The binder covers a mostly helical surface, with adjoining loops, on a bacterial addiction module antidote protein of the HigA family.

Target sequence: MVKNGLPAIHPGEFLREILEERGISQAEFSRMVGVSPMRISHIVKGTRPVTAEIALLFGRAFGQSPQYWLNLQAAYDLKLAERAIGGRLKAVSELAPA

Starting antibody Fv: VH: QVQLQESGPGLVKPSETLSLTCTVSGFLSKGNFLHWVRQAPGKGLEWLGVILGSGLENYNTPFTSRLTISVDTSKNQFSLKLSSVTAADTAVYYCARSPALRSHHWGQGTLVTVSS VL: EIVLTQSPDFQSVTPKEKVTITCRASQSVYNDLHWYQQKPDQSPKLLIKHGKTLDSGIPSRFSGSGSGTDFTLTINSLEAEDAATYYCQQETLFYSTFGQGTKLEIK

Modelled complex:
Amino acid sequence: MVKNGLPAIHPGEFLREILEERGISQAEFSRMVGVSPMRISHIVKGTRPVTAEIALLFGRAFGQSPQYWLNLQAAYDLKLAERAIGGRLKAVSELAPA
Amino acid sequence: QVQLQESGPGLVKPSETLSLTCTVSGFLSKGNFLHWVRQAPGKGLEWLGVILGSGLENYNTPFTSRLTISVDTSKNQFSLKLSSVTAADTAVYYCARSPALRSHHWGQGTLVTVSS
Amino acid sequence: EIVLTQSPDFQSVTPKEKVTITCRASQSVYNDLHWYQQKPDQSPKLLIKHGKTLDSGIPSRFSGSGSGTDFTLTINSLEAEDAATYYCQQETLFYSTFGQGTKLEIK
């Protein structure tokens, strides 16, 4: 896989952009999906992850597959983990073919 | 308003690498979906792939071994490289930008001919 | 891969008539289905986004409906300028495909 040189981007940045485009406040969106405003704010700020529960609620609200949000979160987590894991990754050898 | 412009050679020899750059005027948001699409003469639209700042890259299945999309946000540019081209890769190539839940900015397209 | 099948492939149409074009997806695309108009030698132009939302500046005679697998583009009083090729596109799960296109010509 060719490494993507872009910075890690939390799913919350996508949520913020969507809400701004639609003219929906975080408070209004919180009511629409039944999630506390604090949790929505933390997701937008990137301090809290999109969980499977949240992905289901967002998918229903936007008419999207919940996997859309989980894929964004997984990509973010992998970029952060790769940065944090350092040399440990290179120390793991690929298993021999079966 | 956002404008996209494709650039690169109009003629590429078979077996070589087709390389195109899309310059985006205006702000290139980290949340944007950046696409390449092509259209062979007289044919329909064919999606090639997408890249976005979260690190997601997806390519249309026939192209996974030959196609690379990359982004240089400092220059507001993203690029296409398609290796091992043949005459079947002759097409008008479009770059396109699709913000989350918005999909309406296309370049003018650039014809690339693959010929000896 | 999600295959989008448009119907019809071609239609000869009379001005002021209602025209209906369908797009069927091989599996659910939720509301991630868009309609484009393309005239000769031009880039595609977005008409309808997310199944039913008109893009800015698009005449109200265009409308879209459907979700999931079955989508319809309707032109509710065809104008001569609407002669073009129309494509549906899905972008579900960051993988996109286009329908094969529907060409409308004026009788």

HC and LC mark the binder's heavy and light chains, each numbered sequentially; unprefixed residues belong to the target. All structures and binding outcomes here are computed predictions, not measurements.

## Mutant 1

With HC glycine 53 to asparagine and HC serine 54 to aspartate, the binder is predicted to engage the target about as strongly as the start, which remains the working design. The aspartate gains packing on Ala8 and Ile9 and a hydrogen bond to the Ile9 backbone, but HC Leu101 leaves Ile18 and Phe62, perhaps offsetting this.

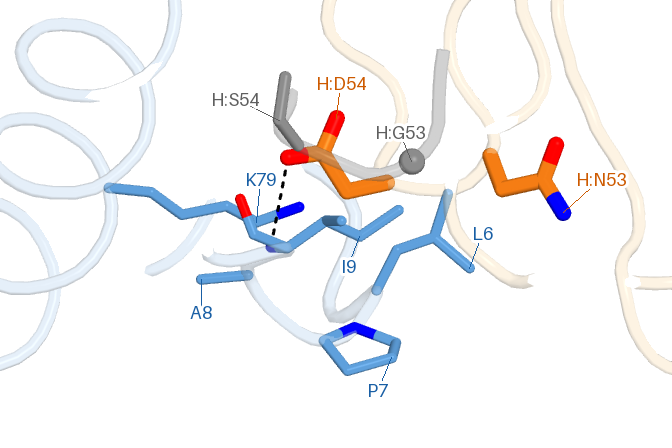
HC glycine 53 to asparagine and serine 54 to aspartate (old gray, overlaid on the new pose; new orange), with target Leu6, Ile9 and Lys79 in blue. Here and below, any dashes link polar atoms that lie close in one sampled model; a bond that most other predictions lack is treated as absent in the text.

## Mutant 2

Consider HC lysine 30 to aspartate, HC glycine 31 to glutamine and LC asparagine 31 to glutamine. Together they hurt predicted binding. The original lysine rests against Ile9, and the asparagine hydrogen-bonds to the Phe62 and Gly63 backbone. The mutant cannot be placed reliably, leaving the cause open.

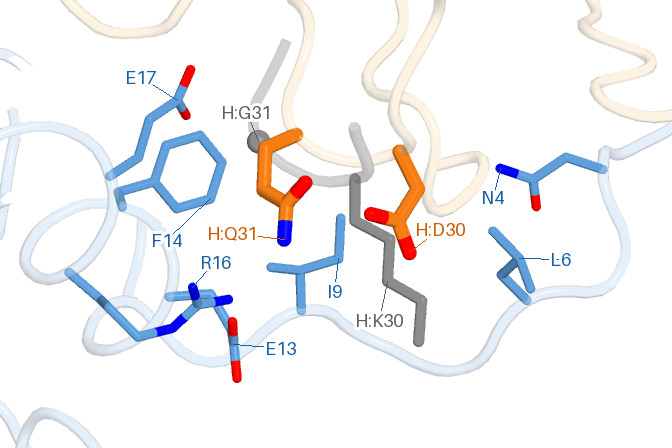
HC lysine 30 to aspartate and glycine 31 to glutamine, with Ile9, Glu13 and Glu17.

## Mutant 3

With HC serine 54 to aspartate and LC phenylalanine 94 to isoleucine, predicted binding goes down. Losing the ring that lies against Tyr68, Asn71 and Leu72 may be responsible, but there is no dependable pose to check.

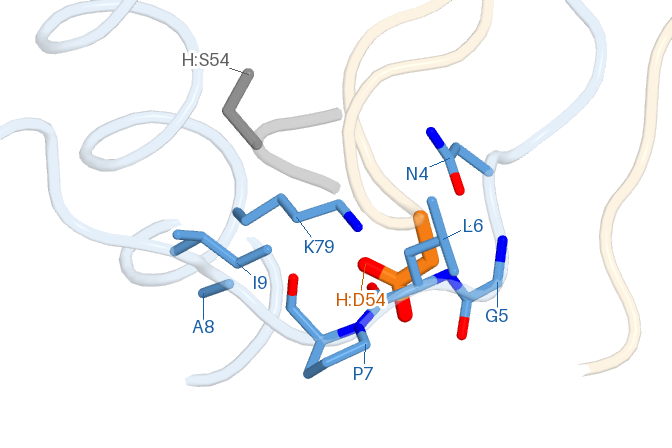
HC serine 54 to aspartate, overlaid on the earlier pose, with Leu6, Ile9 and Lys79.

## Mutant 4

Should LC asparagine 31 to valine and LC leucine 93 to tyrosine be adopted, a weaker hold is expected. The original residues meet Phe62 and Gly63, and Gln67, respectively; where their replacements sit is uncertain.

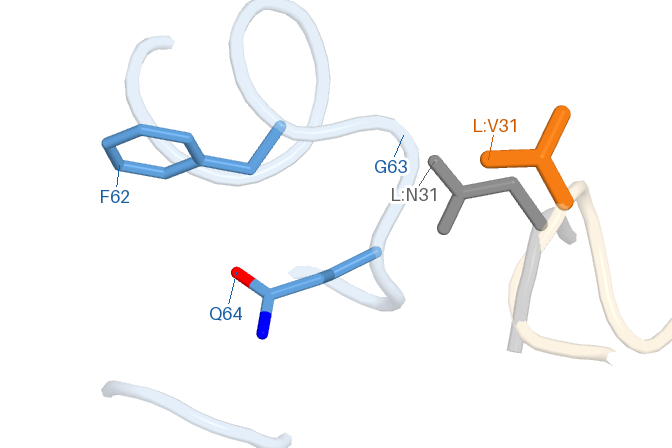
LC asparagine 31 to valine, overlaid on the earlier pose, with Phe62, Gly63 and Gln64.

## Mutant 5

The mutant combining HC glycine 31 to leucine, HC glycine 55 to glutamine and LC aspartate 32 to asparagine is predicted to engage more strongly, and becomes the working design. All three positions previously only graze the target. In a shifted pose, the leucine packs against Glu13, Phe14 and Glu17, the glutamine reaches Lys79 and hydrogen-bonds to the Ile9 backbone, and the asparagine bonds to Gln64. Filling space beside the glycines plausibly helps, though no substitution is isolated.

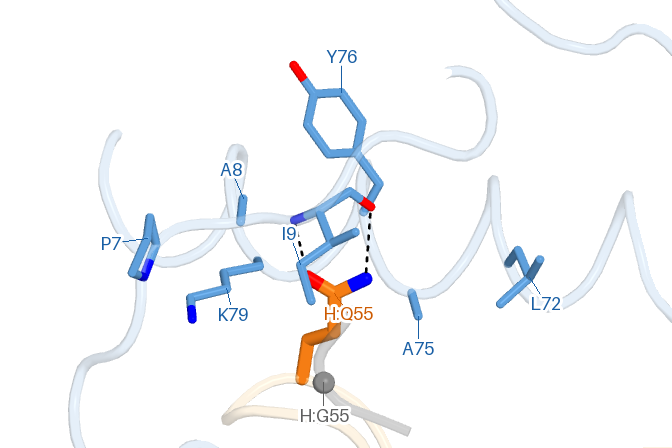
HC glycine 55 to glutamine, with Ile9, Ala75 and Lys79.

## Mutant 6

Take HC leucine 101 to tyrosine, HC arginine 102 to lysine and LC tyrosine 30 to isoleucine. They hurt modelled binding. The new tyrosine reaches Glu21 and Arg22 but gives up Gln64 and Tyr68. The lysine keeps the positive charge yet loses the Glu21 salt bridge, suggesting that arginine's reach and shape matter.

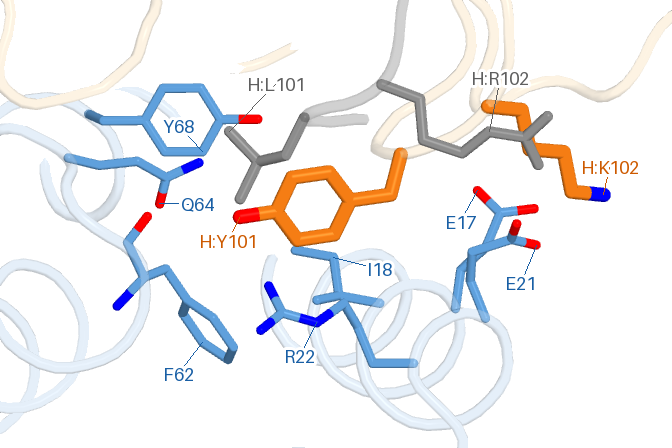
HC leucine 101 to tyrosine and arginine 102 to lysine, with Ile18, Glu21 and Phe62.

## Mutant 7

With HC isoleucine 51 to leucine, predicted binding stays about level. Neither side chain keeps steady contact with the target, and the isoleucine is retained.

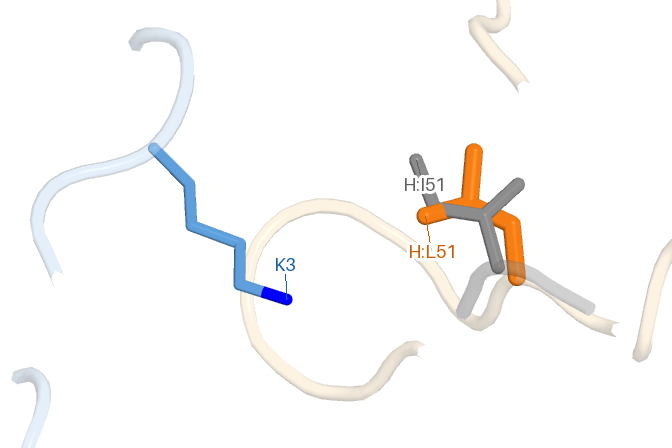
HC isoleucine 51 to leucine, with Lys3.

## Mutant 8

Should HC glutamate 57 to aspartate and LC asparagine 32 to arginine be adopted, much the same hold is expected. The acidic position hardly reaches the target, while the arginine replaces a hydrogen bond to Gln64 with packing. Neither is kept.

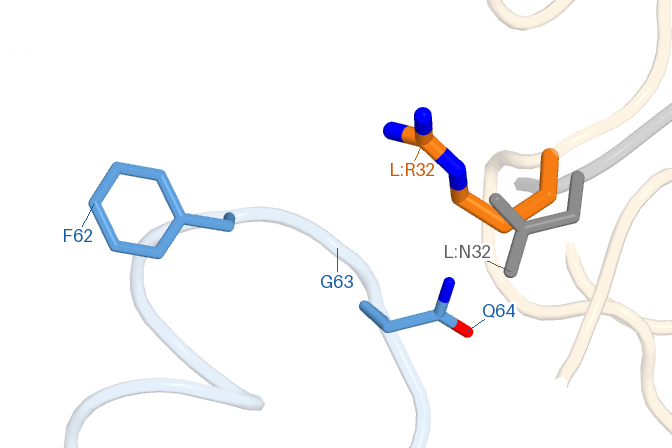
LC asparagine 32 to arginine, with Phe62, Gly63 and Gln64.

## Mutant 9

The mutant carrying HC leucine 31 to valine, HC alanine 100 to tyrosine and LC tyrosine 30 to methionine is predicted to engage about as strongly as the working design, which stands. Valine preserves the leucine's contacts, and methionine trades Ser65 for Gly63. Despite its bulk, the new tyrosine packs only against Ile18, losing Phe14.

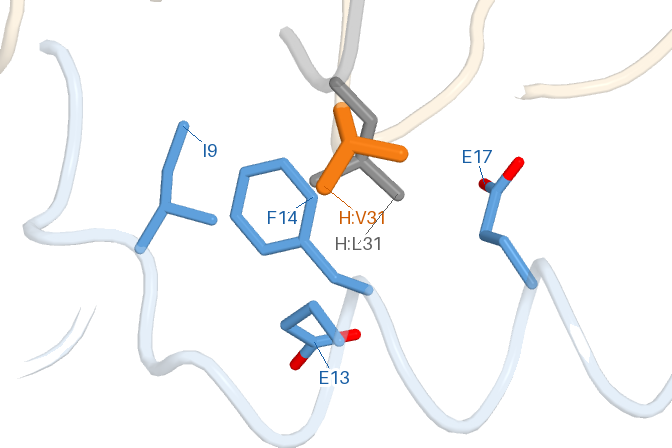
HC leucine 31 to valine, with Glu13, Phe14 and Glu17.

## Mutant 10

Consider HC alanine 100 to leucine and LC asparagine 31 to lysine. They help predicted binding, and both are kept. The leucine, in CDR-H3, leaves Ile18 and reaches Trp69 and Leu72 while retaining Phe14. The lysine gives up the hydrogen bonds to Phe62 and Gly63, but elsewhere Tyr68 gains hydrogen bonds and HC Arg102 bridges to Glu17. These gains, with better filling of a hydrophobic patch, probably outweigh the loss.

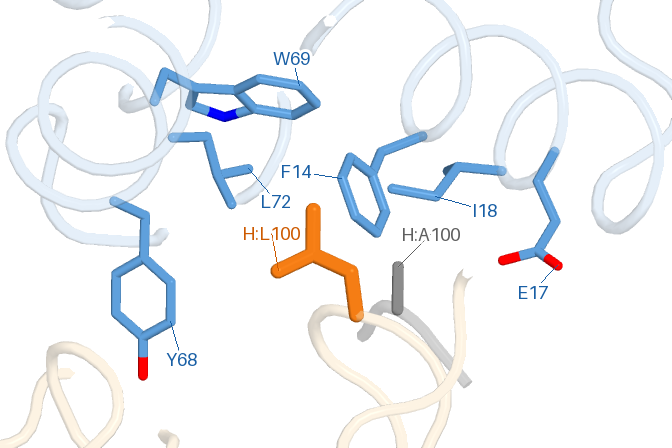
HC alanine 100 to leucine, with Phe14, Trp69 and Leu72.

## Mutant 11

With LC phenylalanine 94 to threonine, predicted binding falls sharply. The small polar side chain keeps none of the ring's packing against Tyr68, Asn71 and Leu72. Because the substitution comes alone, it points to this CDR-L3 ring as an anchor.

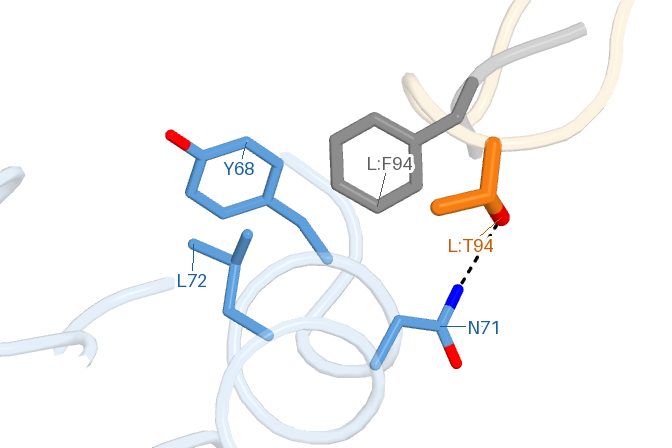
LC phenylalanine 94 to threonine, with Tyr68, Asn71 and Leu72.

## Mutant 12

Should HC leucine 101 to glycine and HC arginine 102 to alanine be adopted, a far weaker hold is expected. Packing against Phe62, Gln64 and Tyr68 disappears along with the salt bridges to Glu17 and Glu21. The hydrophobic and electrostatic costs cannot be separated here.

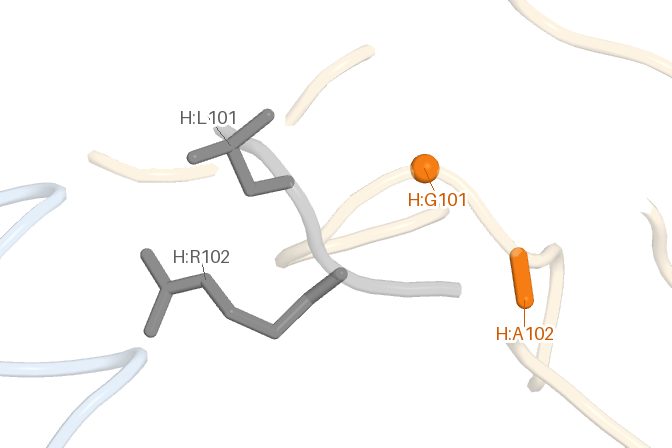
HC leucine 101 to glycine and arginine 102 to alanine, the old binder overlaid on the new pose, with no target residue near enough to draw.

## Mutant 13

The HC serine 54 to aspartate mutant is predicted to engage more strongly, and becomes the working design. A hydrogen bond to Lys79 becomes a salt bridge, and backbone bonding moves from Lys3 to Gly5 and Leu6. The carboxylate seems well matched here. Mutants 1 and 3 carry it without a net gain, so its benefit likely depends on the accompanying residues and pose.

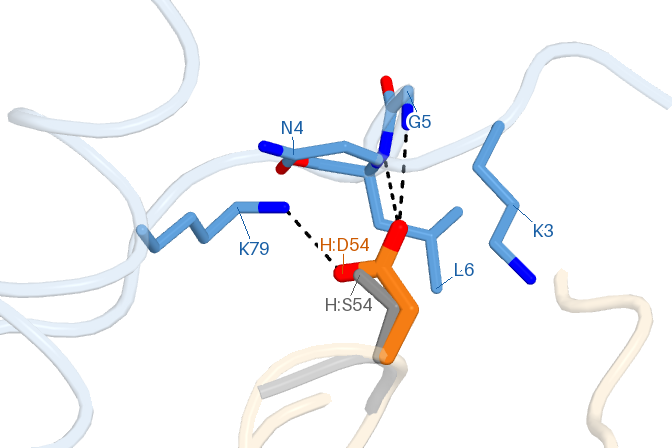
HC serine 54 to aspartate, with Gly5, Leu6 and Lys79.

## Mutant 14

Take HC glycine 53 to asparagine. It greatly hurts modelled binding. The asparagine gains packing on Leu6 and Ile9, but HC Leu100 loses Trp69 and Leu72. The extra bulk may lever the binder off that patch, which could explain the tolerance in mutant 1, where HC Ala100 has no such contacts to lose.

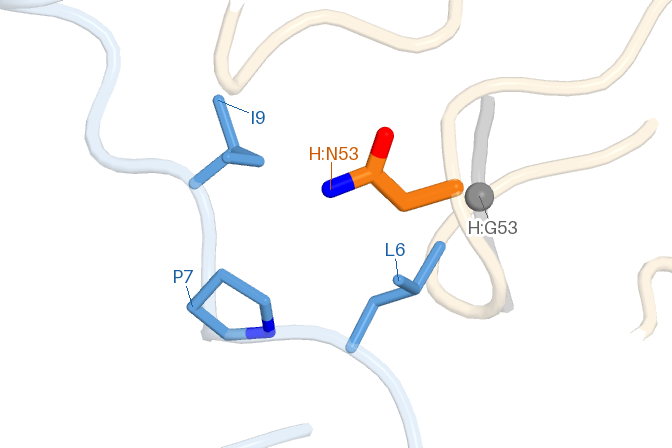
HC glycine 53 to asparagine, with Leu6, Pro7 and Ile9.

## Mutant 15

With HC leucine 34 to tryptophan, HC aspartate 54 to serine and LC phenylalanine 94 to isoleucine, predicted binding drops steeply. Serine forfeits the Lys79 salt bridge, and isoleucine keeps Tyr68 and Leu72 but misses Asn71. Both losses probably matter; the tryptophan makes no lasting target contact but could act indirectly.

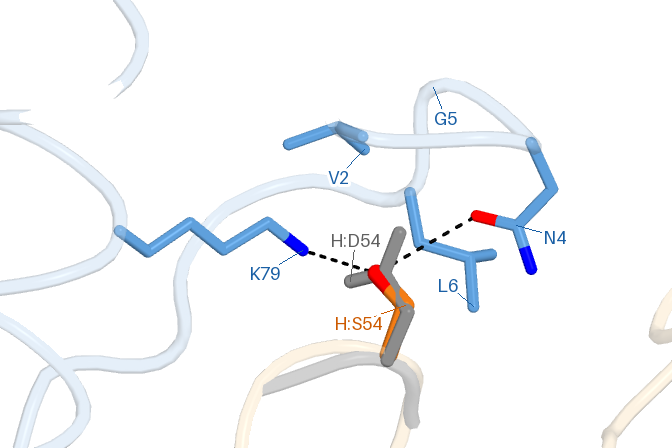
HC aspartate 54 to serine, with Asn4, Leu6 and Lys79.

## Mutant 16

Should LC threonine 92 to asparagine and LC leucine 93 to glycine be adopted, a similar hold is expected. New hydrogen bonds to Ser65 and Asn71 may compensate for the leucine's lost contacts with Gln67 and Tyr68. The working design is unchanged.

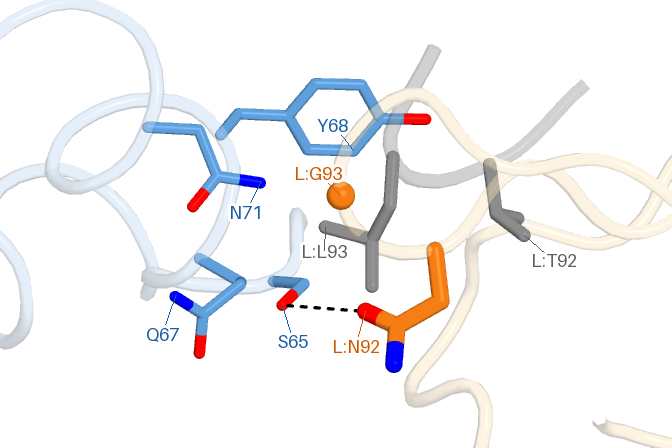
LC threonine 92 to asparagine and leucine 93 to glycine, with Ser65, Tyr68 and Asn71.

## Mutant 17

The mutant pairing HC proline 99 to arginine with LC leucine 93 to isoleucine is predicted to engage more strongly, and both substitutions are kept. Where proline only brushes Glu17, arginine forms a salt bridge with Glu21. Isoleucine retains the leucine's contacts and adds Ser65. Either or both could supply the gain.

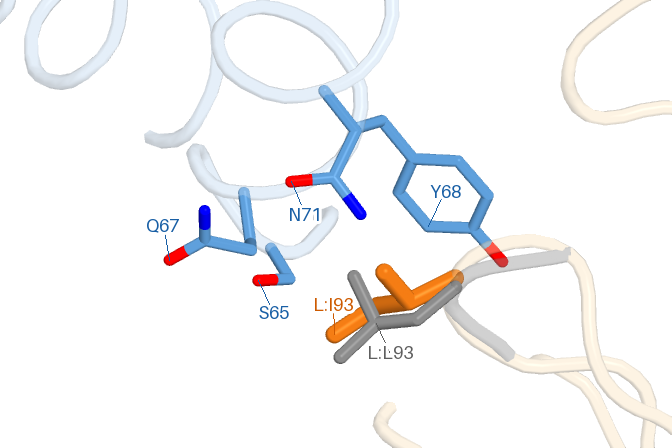
LC leucine 93 to isoleucine, with Ser65, Gln67 and Tyr68.

## What the predictions favor

Mutant 17 is the best design overall, with far better predicted binding than the start.

Its sequence: VH: QVQLQESGPGLVKPSETLSLTCTVSGFLSKLNFLHWVRQAPGKGLEWLGVILGDQLENYNTPFTSRLTISVDTSKNQFSLKLSSVTAADTAVYYCARSRLLRSHHWGQGTLVTVSS VL: EIVLTQSPDFQSVTPKEKVTITCRASQSVYKNLHWYQQKPDQSPKLLIKHGKTLDSGIPSRFSGSGSGTDFTLTINSLEAEDAATYYCQQETIFYSTFGQGTKLEIK

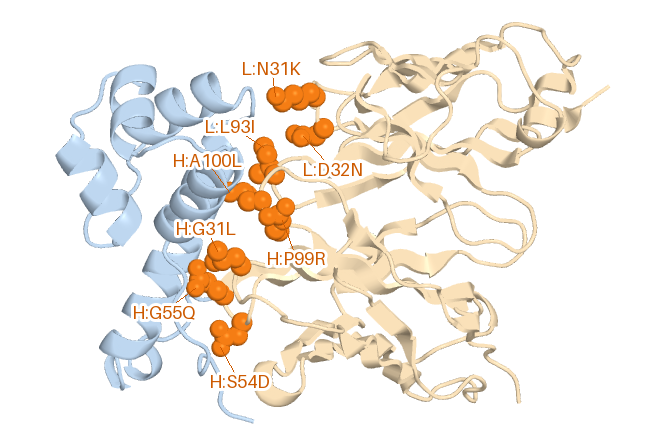
The final complex, with the target pale blue, the binder pale orange and side chains that differ from the start as orange spheres.

The predictions favor a hydrophobic center: an aromatic ring at LC 94 against Tyr68 and Leu72, leucine at HC 100 against Phe14, Trp69 and Leu72, and leucine at HC 101 beside Phe62. Around it they favor complementary charges, with aspartate at HC 54 facing Lys79 and arginines at HC 99 and 102 facing the acidic patch of Glu17 and Glu21. An aliphatic residue at HC 31 and hydrogen-bonding amides at HC 55 and LC 32 extend the interface. The evidence is most direct for LC Phe94 and HC Asp54; the others are tested only in combination.

They argue against adding bulk at HC Gly53 in this pose, stripping the side chains from HC 101 and 102, and replacing the LC Phe94 ring with something smaller.